Student: The target is the chemotaxis protein CheW from Sphaerotilaceae: MTALSILENRAVASAAPPEVLTSTLGGQEYGIDILAVQEIRRYEAPTRIANAASHLLGIVNLRGVIVPIVDLRRSMGLPAEHGASTVTVIVNVGARTVGLVVDEVSDVVTLDPEQIQPRPSLGNGASADFIVGFATVAGAEGPRMLLLLDLEALLRDF

The starting minibinder is: SLLNKYMKKMDPEDRKEFRQMYDDNFGGEDEDDDDGGDDAKFEIKIRMIELLILFYKRKRRRRAQ

Co-folded model of the target and the binder:
């Protein structure tokens, strides 16, 4: 690993979003780059599509645009559950617009690069490929951890 | 209090800009009306979060130019 690779790794951590939307899935907190967020809607069941991948719930018509809706619980290997706080976060990544269903959105937080660390090697759940790193943020009950979503990896097939 | 929660972390120029955006979106005064149960609190939370996202998007875009 060269000095340039070390600097590139710091630049990647510094290029991680300085502000993230915090959301929860199965009791775990995730960070979503706010630059990608178009809007947040109360969950409404989408129109189903036959032969869809298991984590594709269906589509919605958002002001004339057909938007696929992805259930992040299924993407992360969690049981599918929807409740009163369930929201659909509409994100833009590249030329794609996709809705991400999450259990709840909580806050917008700012991150310093010092708060961001590479993802630990353990935590084998289904979702390791979609996490770019984690951040430790202050909370009322002590430090809490956000898992930073890699939206490009998560949405590659859409 | 949500407004104050976010503004206290901002520098004065950012506070001024965010306060103006808040006033334009929420009608100039706090939307701390007591008429809502949990649904109203949910909607206010979402509106505030979306406003913050818009604010930081504008700030990030100005830095990129």
């Amino acid at each position: 690993m060269t000095a340039l690779s070390i600097l590139e790794n710091r630049a990647v951590a510094s290029a991680a979003p300085p502000e993230v939307l915090t959301s929860t899935l199965g009791g775990q907190e995730y960070g979503i780059d706010i630059l990608a967020v178009q809007e947040i809607r109360r969950y409404e069941a989408p129109t189903r599509i036959a032969n869809a991948a298991s984590h594709l719930l269906g589509i919605v018509n958002l002001r004339g645009v057909i938007v696929p809706i992805v259930d992040l619980r299924r993407s992360m290997g969690l049981p599918a559950e929807h409740g009163a706080s369930t929201v659909t976060v509409i994100v833009n990544v590249g030329a794609r617009t996709v809705g991400l269903v999450v259990d709840e959105v909580s806050d917008v937080v700012t991150l310093d690069p010092e708060q961001i660390q590479p993802r630990p090697s353990l935590g084998n759940g289904a979702s390791a490929d979609f996490i770019v790193g984690f951040a430790t943020v202050a909370g009322a009950e002590g430090p809490r951890m956000l898992l930073l979503l890699d939206l490009e990896a998560l949405l590659r097939d859409f | 209090s949500l407004l104050n929660k976010y503004m206290k972390k901002m520098d004065p120029e950012d506070r001024k800009e965010f306060r103006q955006m808040y006033d334009d979106n929420f009608g100039g005064e706090d939307e701390d009306d007591d008429d809502g149960g949990d649904d109203a609190k949910f909607e206010i939370k979402i509106r505030m979060i979306e406003l913050l996202i818009l604010f930081y998007k504008r700030k990030r875009r100005r830095r990129a130019q």

All structures and effects on binding here are computed predictions, not measurements.

Is I46H a favourable change for binding?

Tutor: It is predicted to be neutral. The binder's Ile46, in helix 3, rests against target Ile40. Histidine keeps that contact and also reaches target Val105, with no evident benefit. The starting design remains the running best.

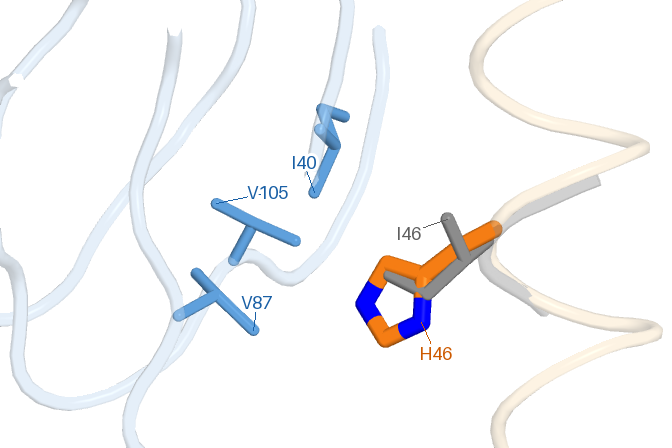
I46H is shown with the old side chain gray, the new one orange, and target Ile40, Val87 and Val105 blue. Only one of the repeated predictions is pictured each time, with dashes for its possible hydrogen bonds; some don't hold up in repeat predictions, and the text doesn't count them.

Student: Is R47K beneficial, detrimental or neutral?

Tutor: Neutral, by prediction. Neither arginine nor lysine at this helix 3 position makes a lasting contact with the target, and the charge is unchanged.

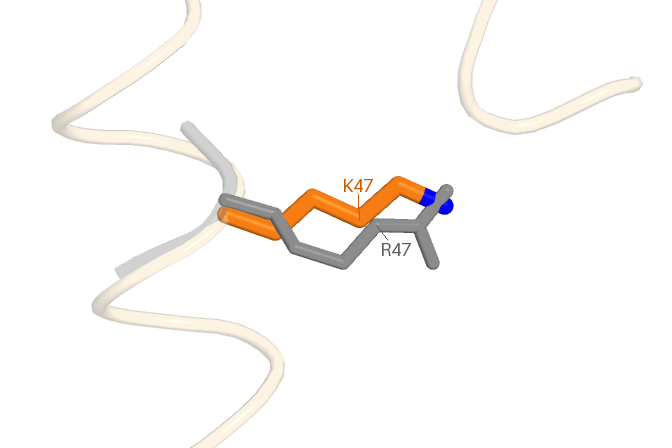
R47K is shown, with no target residue close enough to draw.

Student: After Y6T+L52G+K57F, how well does the binder bind?

Tutor: Less well, the prediction says. In helix 1, threonine loses Tyr6's hydrogen bond and packing with target Asp107. In helix 3, glycine hardly reaches target Val108, which Leu52 covers. Phenylalanine keeps Lys57's contact with target Leu35, but loses Ile34 and the hydrogen bond to Val37's backbone. Any of these losses could contribute.

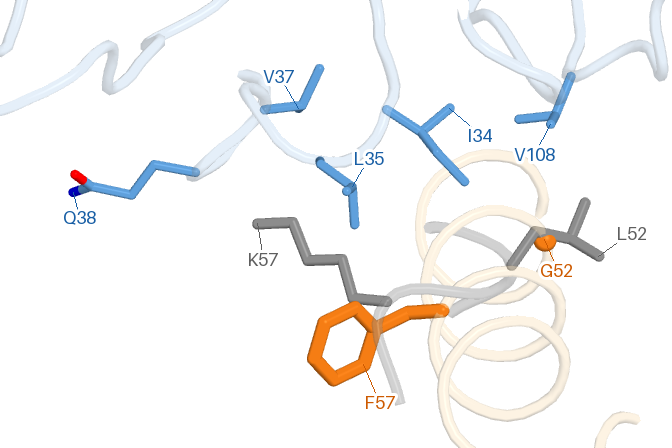
K57F and L52G are shown with target Ile34, Leu35, Val37 and Val108.

Student: Does K45Q weaken or strengthen the association?

Tutor: It is expected to do neither. Lys45, in helix 3, forms a salt bridge with target Glu104, hydrogen-bonds to Val105's backbone and lies against Ser106. Glutamine only grazes Val105. New contacts elsewhere may compensate, including a hydrogen bond from binder Lys9 to target Val108's backbone.

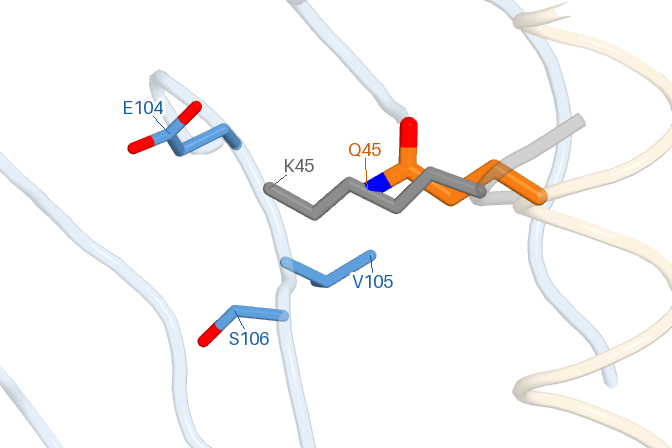
K45Q is shown with target Glu104, Val105 and Ser106.

Student: Is E50M+L52F+I53Y a better binder, worse or equivalent?

Tutor: A far worse binder, as predicted. In the running best's helix 3, Glu50 hydrogen-bonds to target Ile40's backbone, Leu52 meets target Val108, and Ile53 sits against target Ile34 and Val37. Methionine's side chain cannot replace that bond, and two aromatic rings may crowd the interface. The mutant cannot be placed reliably on the target, however, so the cause is uncertain.

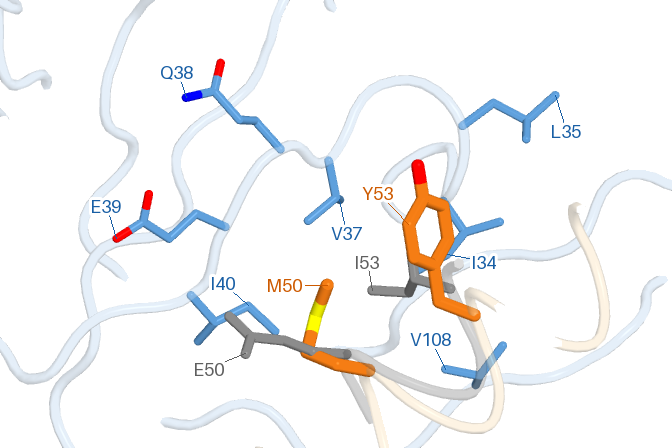
I53Y and E50M are shown with target Ile34, Val37, Glu39 and Ile40.

Student: Is I46M favourable?

Tutor: Neither favourable nor harmful, as modelled. Methionine keeps isoleucine's contact with target Ile40 and extends to Arg41 and Val87, while binder Arg60 loses its salt bridge to target Asp33. As with histidine, reaching more residues brings no net gain.

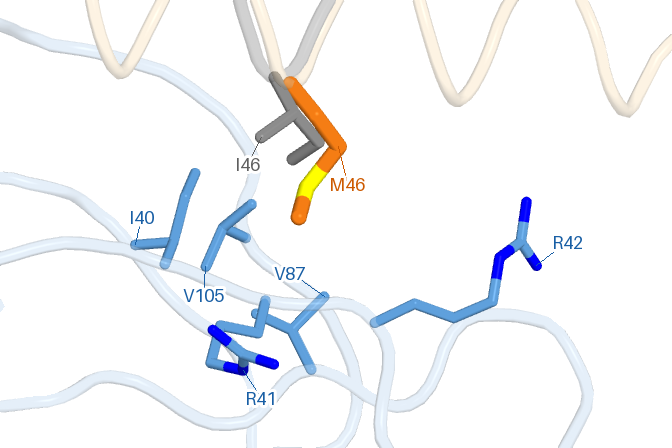
I46M is shown with target Ile40, Arg41 and Val87.

Student: Which label fits D39E: beneficial, detrimental or neutral?

Tutor: Neutral is the prediction. Both acids at this helix 3 position form a salt bridge with target Arg42, whose flexible side chain presumably accommodates either length.

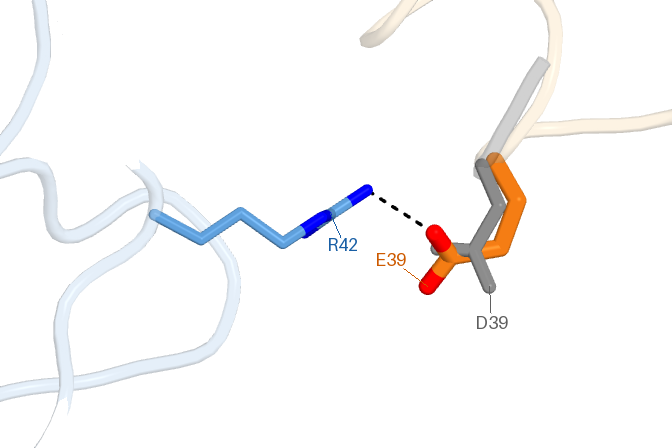
D39E is shown with target Arg42.

Student: How well does the K5R+K45V+Y56L mutant bind?

Tutor: It is predicted to bind less well. In helix 1, arginine preserves Lys5's salt bridge to target Asp107. Valine loses all of Lys45's contacts. Tyr56, in helix 3, lies across target Glu19, Ile34, Val108 and Thr110, while leucine reaches only the first two. The losses at 45 and 56 are plausible causes, but their effects cannot be separated.

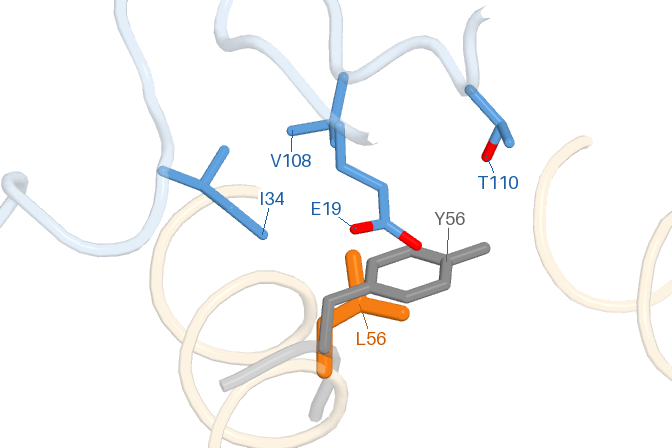
Y56L is shown with target Glu19, Ile34, Val108 and Thr110.

Student: Does I49L weaken or strengthen the association?

Tutor: It strengthens the predicted association and becomes the running best. Ile49, in helix 3, touches target Val105, whereas leucine lies along Val105, Ser106 and Asp107. Leucine branches farther from the backbone, which may fit the same hydrophobic bulk better against this strand. Binder Glu50 also gains contact with target Glu39.

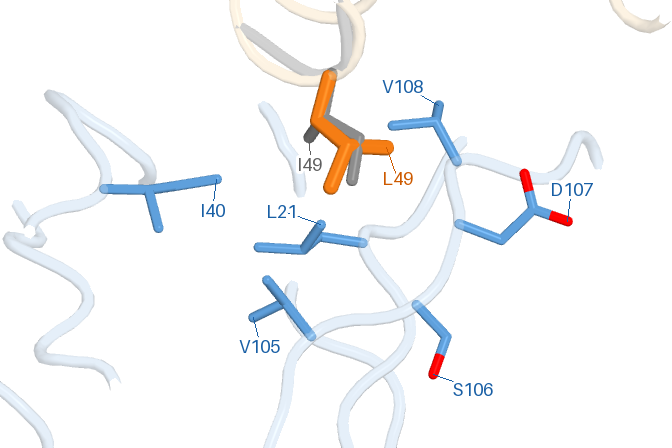
I49L is shown with target Val105, Ser106 and Asp107.

Student: Is F26M+G36L+L49I better, worse or equivalent?

Tutor: Equivalent by prediction, so Leu49 stays. Binder positions 26, in helix 2, and 36, in a loop, have no stable target contact before or after. Restoring Ile49 gives up its contact with target Asp107. Meanwhile, binder Lys9 replaces Lys5 as Asp107's salt-bridge partner, and binder Tyr6 and Lys9 hydrogen-bond to the backbones of target Ser106 and Val108, respectively. That may offset the reversal.

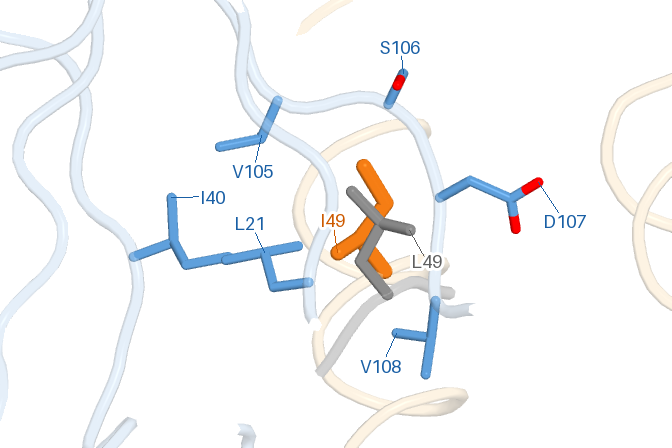
L49I is shown with target Val105, Ser106, Asp107 and Val108.

Student: Would you call D30V favourable?

Tutor: Its computed effect is neutral. It removes a charge from a binder loop, where neither aspartate nor valine steadily engages the target.

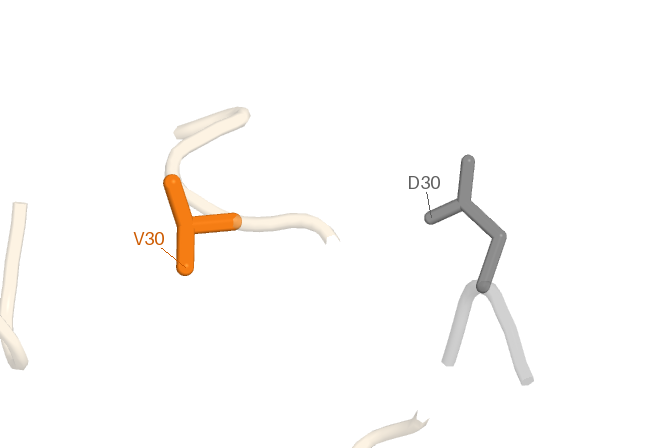
D30V is shown with the old binder laid onto the new pose and no target residue near enough to draw.

Student: Is P12K+G36M+F42L beneficial, detrimental or neutral?

Tutor: Beneficial, the prediction says, and all three mutations join the running best. Binder positions 12, in helix 2, and 36, in the loop, make no lasting target contact either way. In helix 3, Leu42 rests on target Arg42 and Val87, just as Phe42 does. The binder's Tyr6 and Lys9 rearrange as they do in F26M+G36L+L49I, which brings no gain. The contacts therefore leave this improvement unexplained, and no single mutation can take the credit.

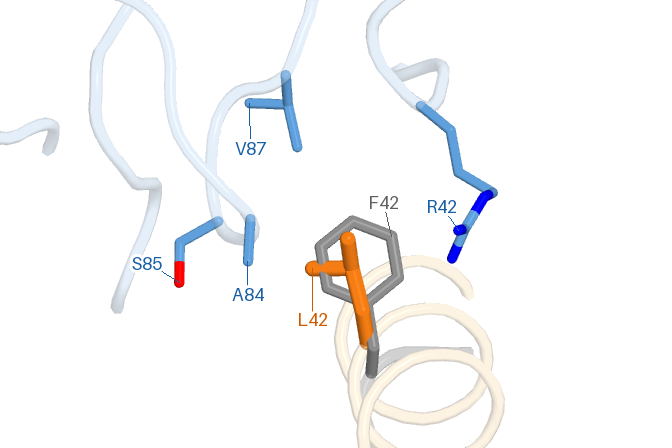
F42L is shown with target Arg42, Ala84, Ser85 and Val87.

Student: After E43D, how well does it bind?

Tutor: About as well as before, as modelled. Glu43, in helix 3, only brushes target Arg42 in the running best, while aspartate forms a salt bridge. That may add little because binder Asp39 already pairs with the same arginine.

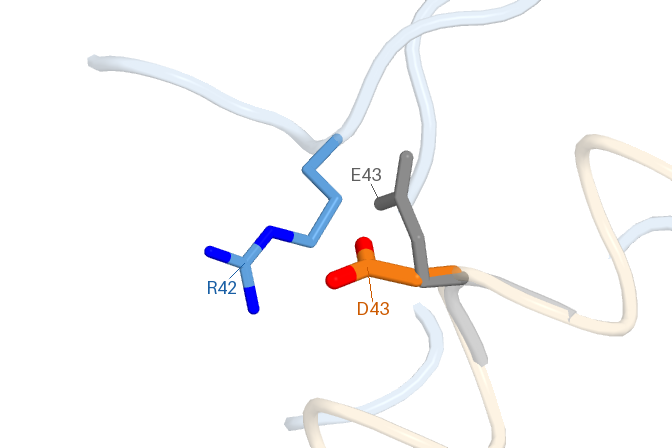
E43D is shown with target Arg42.

Student: Does Y56R weaken or strengthen binding?

Tutor: Neither, by prediction. Binder Tyr56 now lies against target Glu19 and Val108. Arginine gives up Val108 but adds a salt bridge to Glu19, while binder Arg63 loses its own bridge to that residue. It looks like an even trade.

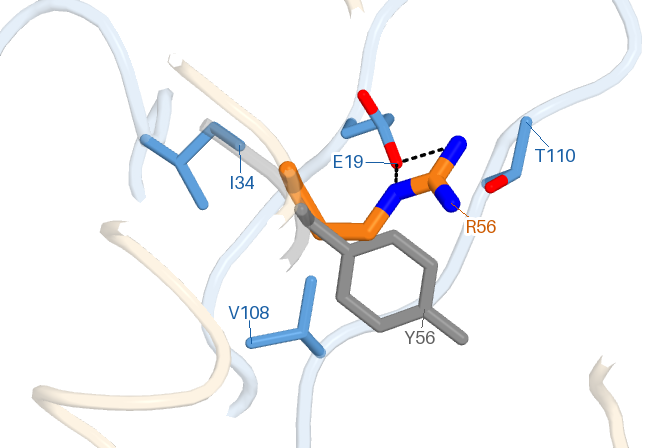
Y56R is shown with target Glu19, Ile34, Val108 and Thr110.

Student: Is D30V+L42F+I53V a better binder, worse or equivalent?

Tutor: It is predicted to be worse. Binder position 30 still makes no stable contact, and D30V alone is neutral in the earlier design. Phenylalanine at 42 keeps target Arg42 and Val87 and adds Ser85. The shorter valine at 53 keeps target Ile34 and Val37 but loses Leu21, and binder Tyr6 and Lys9 lose their bonds to the target backbone. Looser packing at 53 or the reversal at 42 could be responsible.

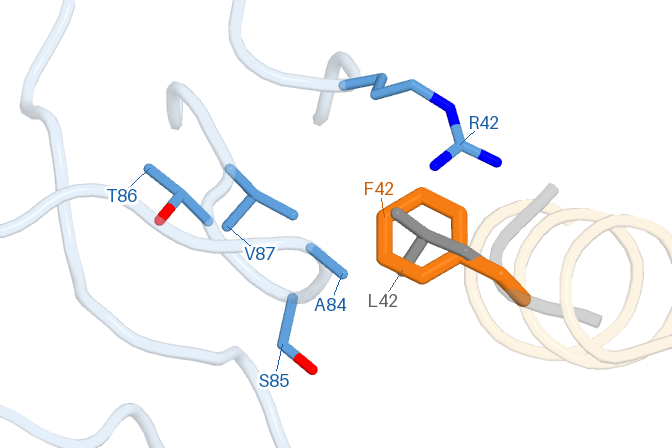
L42F is shown with target Arg42, Ser85 and Val87.

Student: Is D23R a favourable change?

Tutor: It is expected to be neutral. The charge reverses in helix 2, but neither side chain holds a contact with the target.

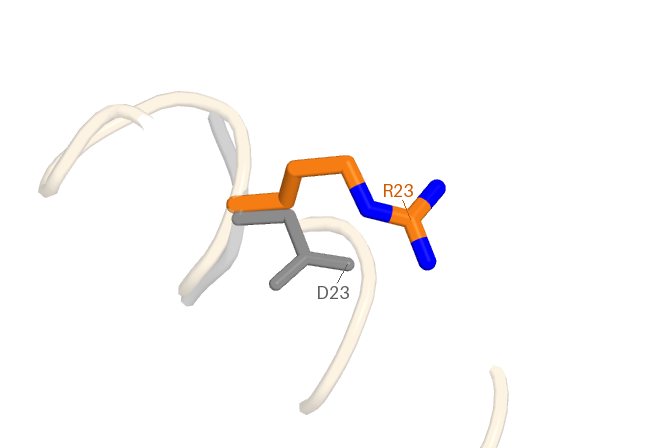
D23R is shown, with no target residue close enough to draw.

Student: Which design comes out best overall?

Tutor: The best predicted binder carries P12K+G36M+F42L+I49L: SLLNKYMKKMDKEDRKEFRQMYDDNFGGEDEDDDDMGDDAKLEIKIRMLELLILFYKRKRRRRAQ

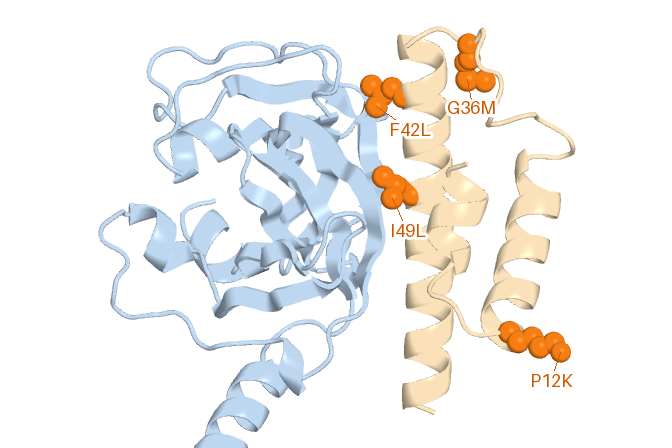
The final complex is shown with the target pale blue, the binder pale orange, and side chains that differ from the start as orange spheres.

Student: What does this target want from a binder?

Tutor: The predictions favour a hydrophobic face on helix 3: Leu42 against target Arg42 and Val87, Ile46 against target Ile40, Leu49 along target Val105 to Asp107, Leu52 and Tyr56 against target Val108, and Ile53 against target Leu21, Ile34 and Val37. Leucine at 49 is the only improvement traced to a single mutation.

Around that face, they favour complementary charges: binder Asp39 for target Arg42, Lys45 for target Glu104, Lys9 for target Asp107, and Arg60 and Arg63 for target Glu19. The binder's Tyr6, Lys9, Lys45, Glu50 and Lys57 also hydrogen-bond to the target's backbone. There is some latitude, since histidine or methionine at 46, glutamine at 45 and arginine at 56 are each tolerated.

The predictions disfavour combinations that trim side chains at 52, 53 or 56, and especially aromatics at 52 and 53 together with the loss of Glu50. Each of those warnings comes from a combined mutant, so none is pinned on one residue.